# A minibinder for a Cytophagales RNA polymerase alpha C-terminal domain protein

A tyrosine stood out at the binding site on this target, an RNA polymerase alpha subunit C-terminal domain-containing protein from Cytophagales. Leucines and acidic residues lay nearby, on a mostly helical surface.

Target sequence: MKKLPPGDPLILYIPVDELPIIEELSAFMRQMEFKNLKEMLEFSAPDLLKTKGFGYRCLQSLLSLLDDHGCIELLRERDNF

Starting 67-residue binder: SREEIAEAIREFFYRNRHLPEEEADEAIERKFPSRARLEQVQFRIGRNLPDEEFEEFVDEFIENLLQ

A model of the two together, with the target as the first chain:
């Protein structure tokens, strides 16, 4: 029973102001009232790209951050499972 | 020149938009070897957008690369 899943990666709970991301992405997260990455990642990449204020630069910053922490797969590339 | 580079990158993305993912991933790895994983994921996301959004995605990629 020692293989209970660990909790989410800590990066998901870091407040917006402390994330090492570009200001455009920080502003987007504040505009959407996302407290952290966990809330934003409830949405797929296509969903985010359809939202005003989120474009290629934001996507690049988000992917870079997730890749640096070994969890790039947490951003869903498609709308459906 | 920068314009020639931009045109080459645009042609590259349009040429690879509809290829099987494995072929597109290999093309991206050859073109952007130092950042292949990130560029592969970004392109997979972008290529599945509707046509108008794909064109905008490519434009923004080029602008970011050449700024």
């Amino acid at each position: 029973m020692k293989k209970l899943p660990p909790g989410d990666p800590l990066i998901l709970y870091i407040p917006v102001d402390e994330l090492p991301i570009i200001e455009e992405l920080s502003a987007f997260m504040r505009q959407m009232e996302f407290k952290n990455l966990k809330e934003m990642l409830e949405f797929s990449a296509p969903d985010l790209l359809k939202t005003k204020g989120f474009g290629y630069r934001c996507l690049q910053s988000l992917l870079s951050l997730l890749d640096d922490h070994g969890c790039i797969e947490l951003l869903r590339e498609r709308d459906n499972f | 020149s920068r314009e020639e580079i931009a045109e080459a990158i645009r042609e590259f993305f349009y040429r690879n938009r509809h290829l099987p993912e494995e072929e597109a991933d290999e093309a991206i790895e050859r073109k952007f070897p130092s950042r292949a994983r990130l560029e592969q994921v970004q392109f997979r996301i972008g290529r599945n957008l509707p046509d108008e959004e794909f064109e905008e995605f490519v434009d923004e990629f080029i602008e970011n690369l050449l700024q």

The binder's helix 4 met that tyrosine, target Y56, while helix 3 lay across target L59 and L63 and formed salt bridges with target D67 and E77. Each variant altered the best binder so far, called the parent. All structures and effects described here were computed from models of the interface, not measured.

## R44K

R44K was predicted to weaken binding. In the parent, this helix 3 arginine formed a salt bridge with target E77; with lysine, the binder could not be placed reliably. The charge was unchanged, so arginine's reach or its broad hydrogen-bonding group may have mattered.

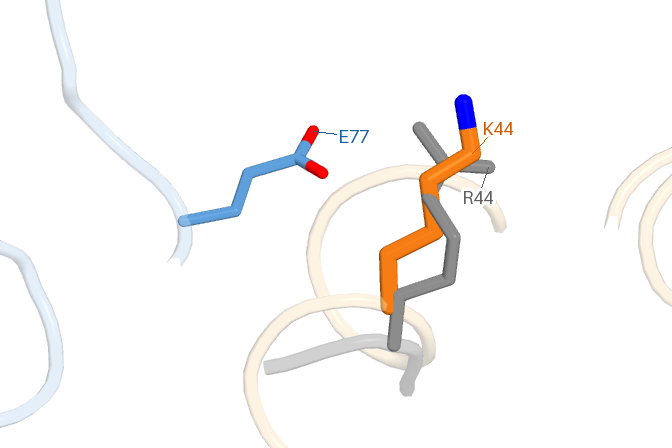
R44K beside target E77, with the old side chain gray, the new one orange and the target blue. Only one of the repeated predictions is pictured each time, with dashes for its possible hydrogen bonds; the discussion ignores those that don't recur across predictions.

## E60D

E60D left predicted binding about the same, and the parent stayed. Binder E60, in helix 4, had rested against target Y56 and hydrogen-bonded to its backbone. The shorter aspartate kept only the packing, suggesting that the hydrogen bond contributed little.

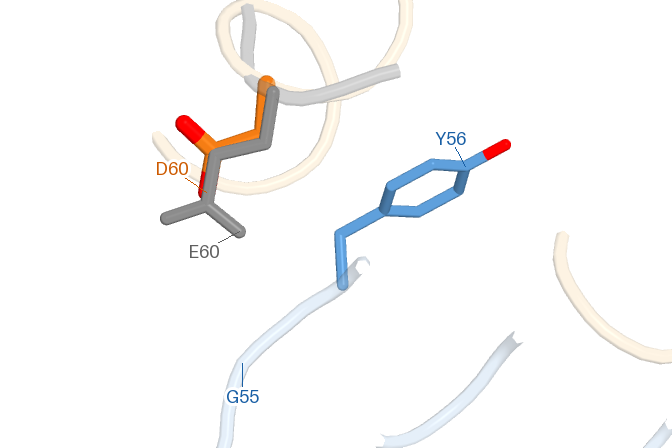
E60D with target G55 and Y56.

## V41Q/F57S/E60M

Predicted binding weakened with V41Q/F57S/E60M. Binder V41 in helix 3 had touched target L63 and E77, while F57 and E60 in helix 4 met target Y56. The variant's placement was uncertain. Trading two hydrophobic side chains for polar ones may have hurt, but no change was isolated.

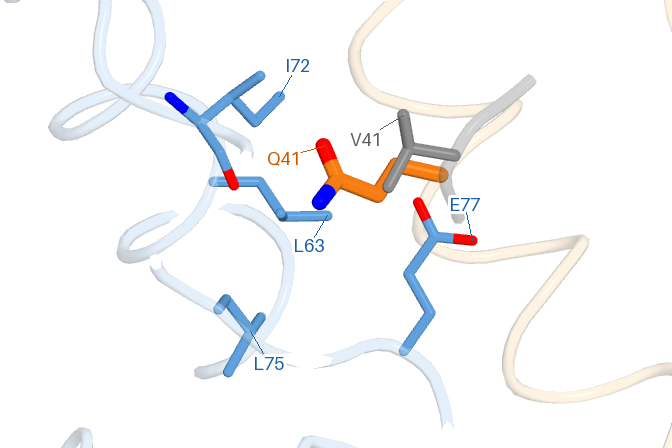
V41Q near target L63, I72, L75 and E77, with the variant laid onto the parent's pose.

## E60A

E60A was predicted to strengthen binding and became the parent. Alanine still touched target Y56, without the backbone hydrogen bond. Binder R35 gained salt bridges to target D67 and D68, and R37 met target I72, while binder L49 and N64 lost contacts with target L49 and Y56, respectively. Since aspartate had not helped, a small, uncharged side chain may have let the binder settle more favorably.

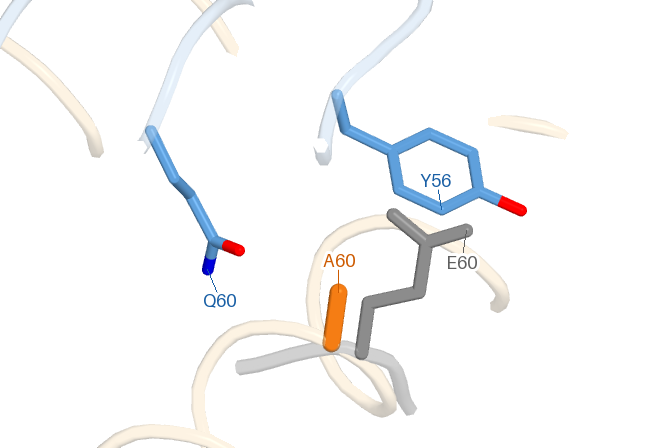
E60A with target Y56 and Q60, with the old binder laid onto the new pose.

## R37A/V41G/E53D

R37A/V41G/E53D sharply weakened predicted binding, leaving no dependable pose. In helix 3, R37 had touched target I72, and V41 had covered target L63, I72 and E77. Binder E53 in helix 4 had no steady contact. Stripping back neighboring interface residues and adding a helix-destabilizing glycine plausibly contributed.

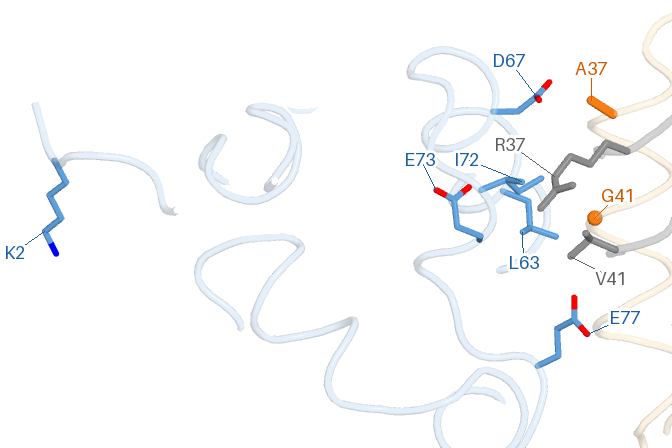
V41G and R37A with target K2, L63, D67, I72, E73 and E77.

## V41L/Q42T/A60H

A large predicted loss of binding followed V41L/Q42T/A60H. The parent's V41 had met target L63, I72 and E77, its Q42 target Q60 and L63, and its A60 target Y56. Leucine and histidine added bulk that might have crowded the interface, but without a trustworthy pose the cause remained open.

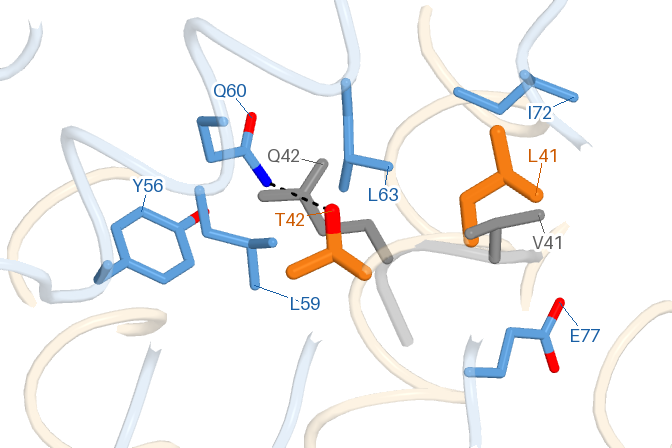
Q42T and V41L with target Y56, L59, Q60, L63, I72 and E77.

## F57M

F57M weakened binding in the prediction. Methionine still lay against target Y56, but binder R35 lost its salt bridges to target D67 and D68. A flat aromatic ring may have braced helix 4 against the tyrosine better than a flexible chain did.

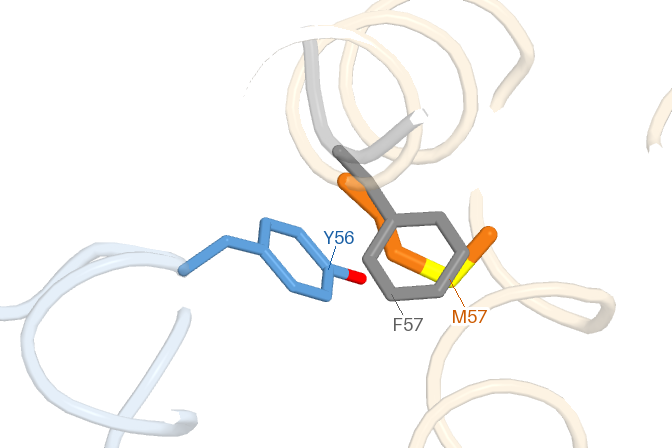
F57M beside target Y56.

## E21F

With E21F, binding was predicted to weaken. This helix 2 glutamate had formed a salt bridge with target R78, which phenylalanine could not replace, and no clear pose emerged. Either the lost charge or the bulky hydrophobic ring could have been responsible.

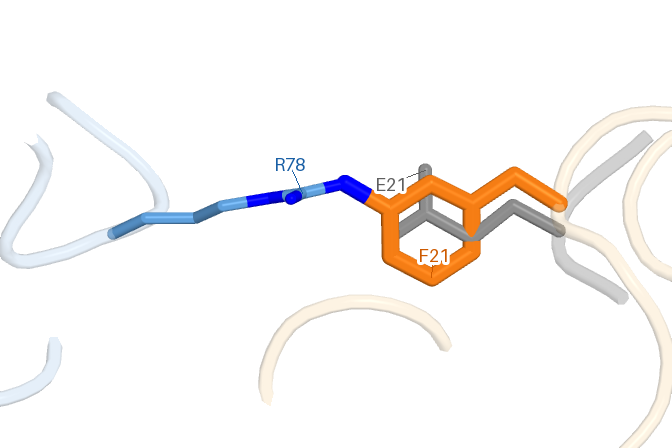
E21F beside target R78.

## V41K/F61L

V41K/F61L was predicted to strengthen binding greatly and was carried forward. Binder K41 preserved valine's packing against target L63, I72 and E77, adding a salt bridge to E77 and a hydrogen bond to the backbone of target L75. Lysine suited this spot chemically: its carbon stem could cover hydrophobic residues while its amine reached oxygen atoms beyond them.

In helix 4, F61 had made no steady contact, and L61 only grazed target Q60. Binder R37 gained a salt bridge to target D67 as R35 lost its bridges, and binder R44 and L49 gained packing against target E77 and Y56, respectively. The contacts pointed to K41, although it was not tested alone.

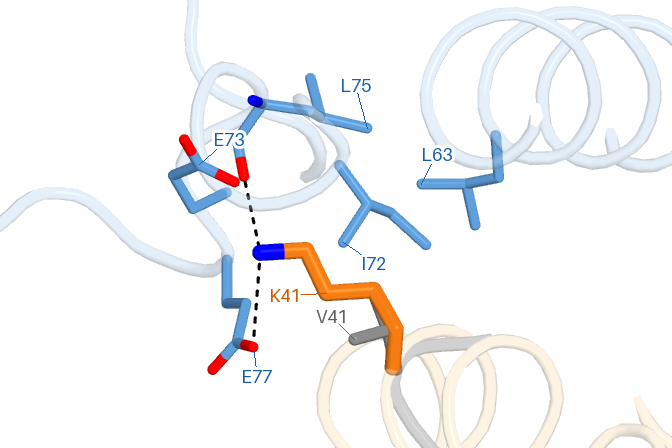
V41K with target L63, I72, E73, L75 and E77.

## N64R

Predicted binding strengthened with N64R, which became the parent. Both asparagine and arginine at this helix 4 position rested against target Q60. Binder L38 gained packing against target S64 and D67, while R37 lost its contacts with target D67 and I72. The local contact did not explain the gain, which may have reflected a shift in seating.

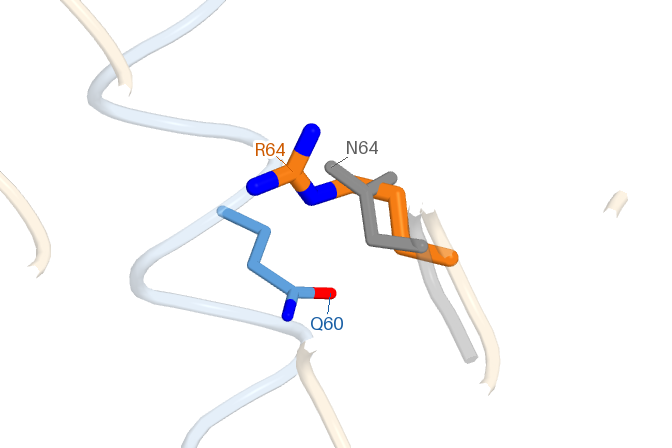
N64R beside target Q60.

## G46Y/F57G

G46Y/F57G made little difference to predicted binding and was not kept. In helix 3, tyrosine reached target Y56 and L59, where glycine had made no steady contact. Binder G57, however, scarcely reached the Y56 ring that phenylalanine had covered. Binder E56 gained packing on that ring and binder L49 lost it. Adding one aromatic side chain may have offset removing another.

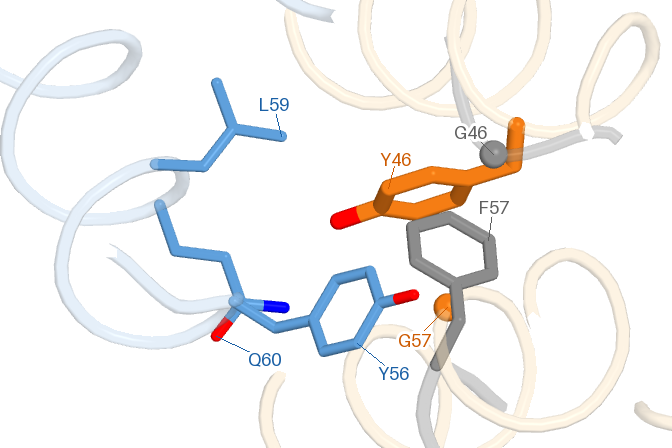
G46Y and F57G with target Y56, L59 and Q60.

## E56V

E56V had essentially no effect on predicted binding, so the parent stood. Valine in helix 4 packed against target Y56, which glutamate had only brushed. Extra contact with the tyrosine was evidently not enough by itself.

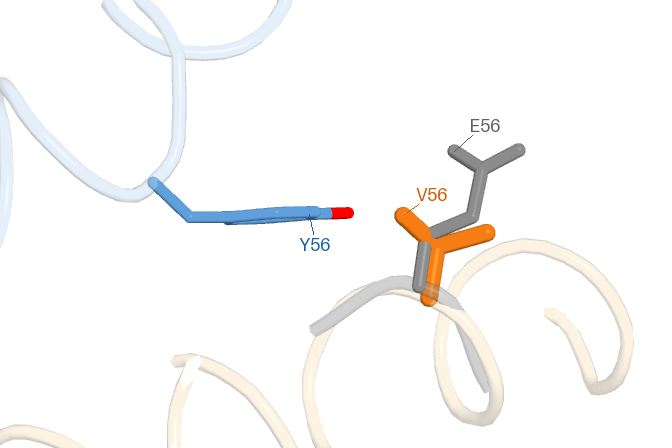
Binder E56V beside target Y56.

## R35L

R35L was predicted to weaken binding severely. In the current parent's model, this loop arginine hydrogen-bonded to target S64, including its backbone, lay against target D67 and formed salt bridges with D67 and D68. Leucine could supply none of the polar interactions, which probably explained why no convincing pose was found.

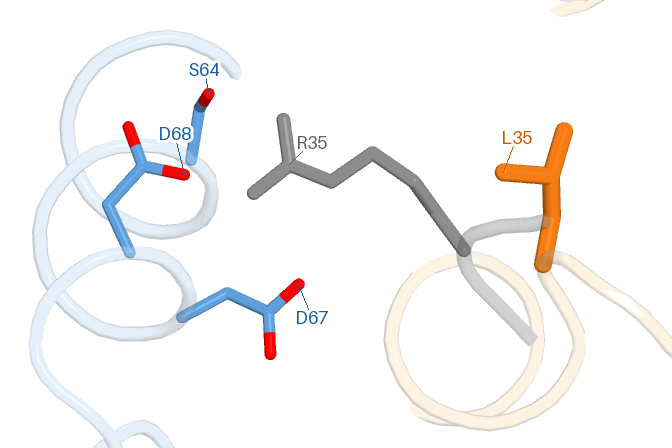
R35L with target S64, D67 and D68.

## E21Q/Q42T/G46Y

E21Q/Q42T/G46Y strengthened predicted binding and became the parent. Binder Y46 filled the space glycine had left, packing against target L49 and L59 and hydrogen-bonding to the backbone of target Y56. Position 42 exchanged packing on target L63 for a hydrogen bond to target Q60. Binder Q21 gave up the salt bridge to target R78, showing that it was dispensable in this combination.

Binder R35 gained a hydrogen bond to target Q60, R37 regained its bridge to target D67, and binder L49 moved from target Y56 to P46. Backbone hydrogen bonds from binder E53 and A60 were lost. Having Y46 while retaining F57 was a plausible advantage, but the three changes shared the credit.

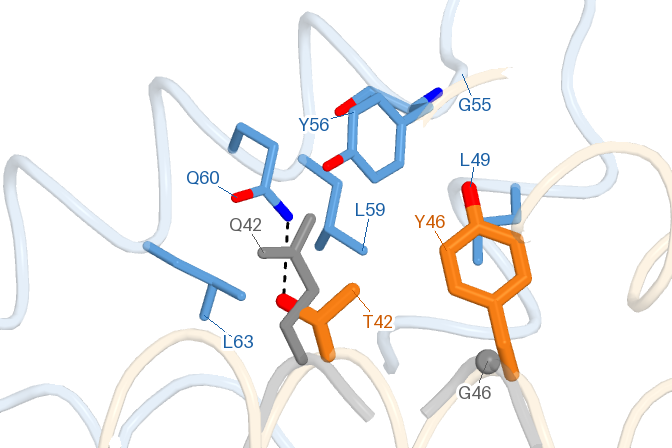
Q42T and G46Y with target L49, G55, Y56, L59, Q60 and L63.

## Q21E/F57G

Binding was predicted to weaken with Q21E/F57G. Binder E21 restored the salt bridge to target R78 but sat near the like charge of target E77. Glycine at 57 again left little contact with target Y56. Binder R35 and T42 lost their hydrogen bonds to target Q60, and Y46 lost target L49. New contacts from binder I45, E53 and E56 did not compensate. Repulsion and the missing ring could both have contributed.

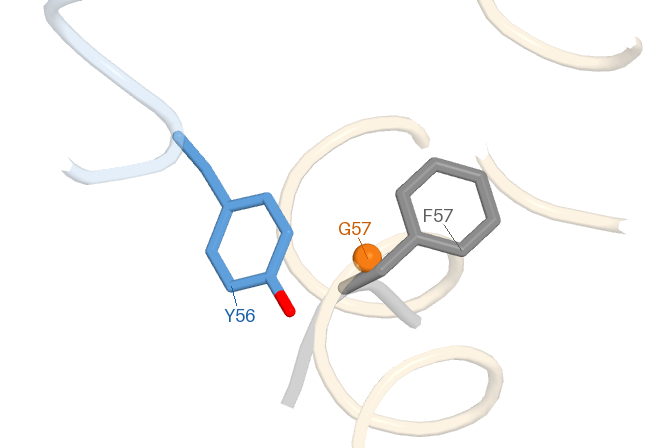
F57G beside target Y56.

## L38F/Y46A

L38F/Y46A caused a steep drop in predicted binding. In helix 3, F38 touched target L63 and S64 just as leucine had, whereas A46 lost tyrosine's contacts with target L49, Y56 and L59. The hydrogen bonds from binder R35 and T42 to target Q60 also disappeared, although binder R64 gained packing there and binder L49 shifted from target P46 to L49. Removing Y46 seemed the likelier cause, but crowding by F38 could not be excluded.

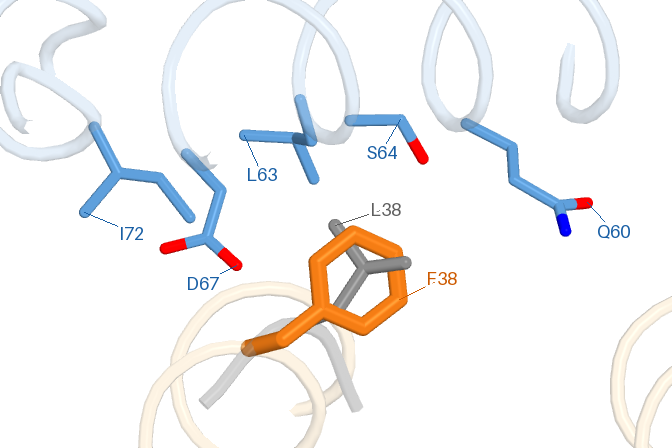
L38F with target Q60, L63, S64, D67 and I72.

## I5R/R15E

I5R/R15E left predicted binding roughly unchanged and was not adopted. Neither helix 1 position made steady contact with the target before or after, consistent with their tolerance of these charge changes.

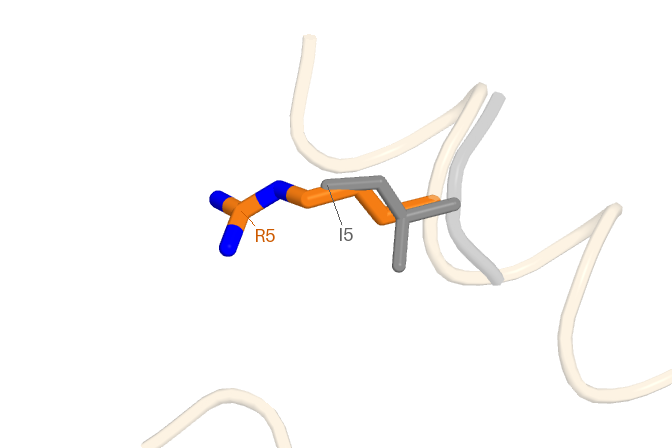
I5R, with no target residue close enough to be drawn.

## The final design

The best design carried E21Q/V41K/Q42T/G46Y/E60A/F61L/N64R. It had a confidently modelled interface and was predicted to bind much more strongly than the starting binder.

Final sequence: SREEIAEAIREFFYRNRHLPQEEADEAIERKFPSRARLEQKTFRIYRNLPDEEFEEFVDALIERLLQ

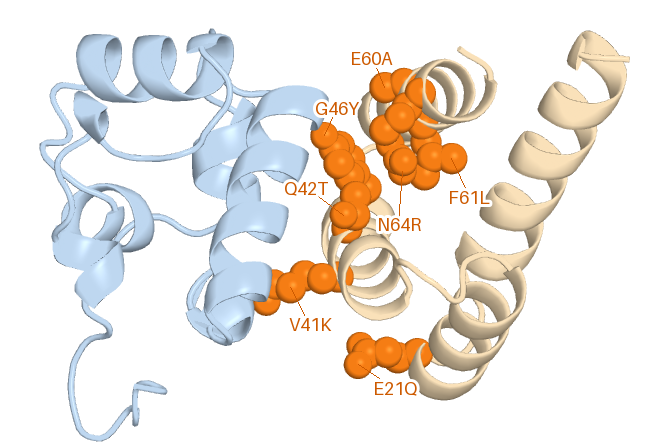
The final complex, with the target pale blue, the binder pale orange and side chains that differ from the start as orange spheres.

## What this target wants from a binder

The predictions favored a helix 3 combining hydrophobic packing with positive charge. Binder L38 covered target L63 and S64, and I45 met target A45, L59 and E77. Tyrosine at 46 reached target L49 and L59 and the Y56 backbone, while the small, polar T42 hydrogen-bonded to target Q60. Lysine at 41 spanned target L63, I72 and L75, bonded to the I72 and L75 backbones, and joined binder R44 in pairing with target E77. Binder R37 paired with target D67, and R35 finished hydrogen-bonded to target Q60.

Around target Y56, the models favored an aromatic F57 and a small, neutral A60, with binder L61 adding packing and R64 a hydrogen bond.

They disfavored leucine at 35, lysine at 44, methionine at 57 and phenylalanine at 21. Cutting back positions 41, 46 or 57 also looked risky, though that evidence came from combined changes.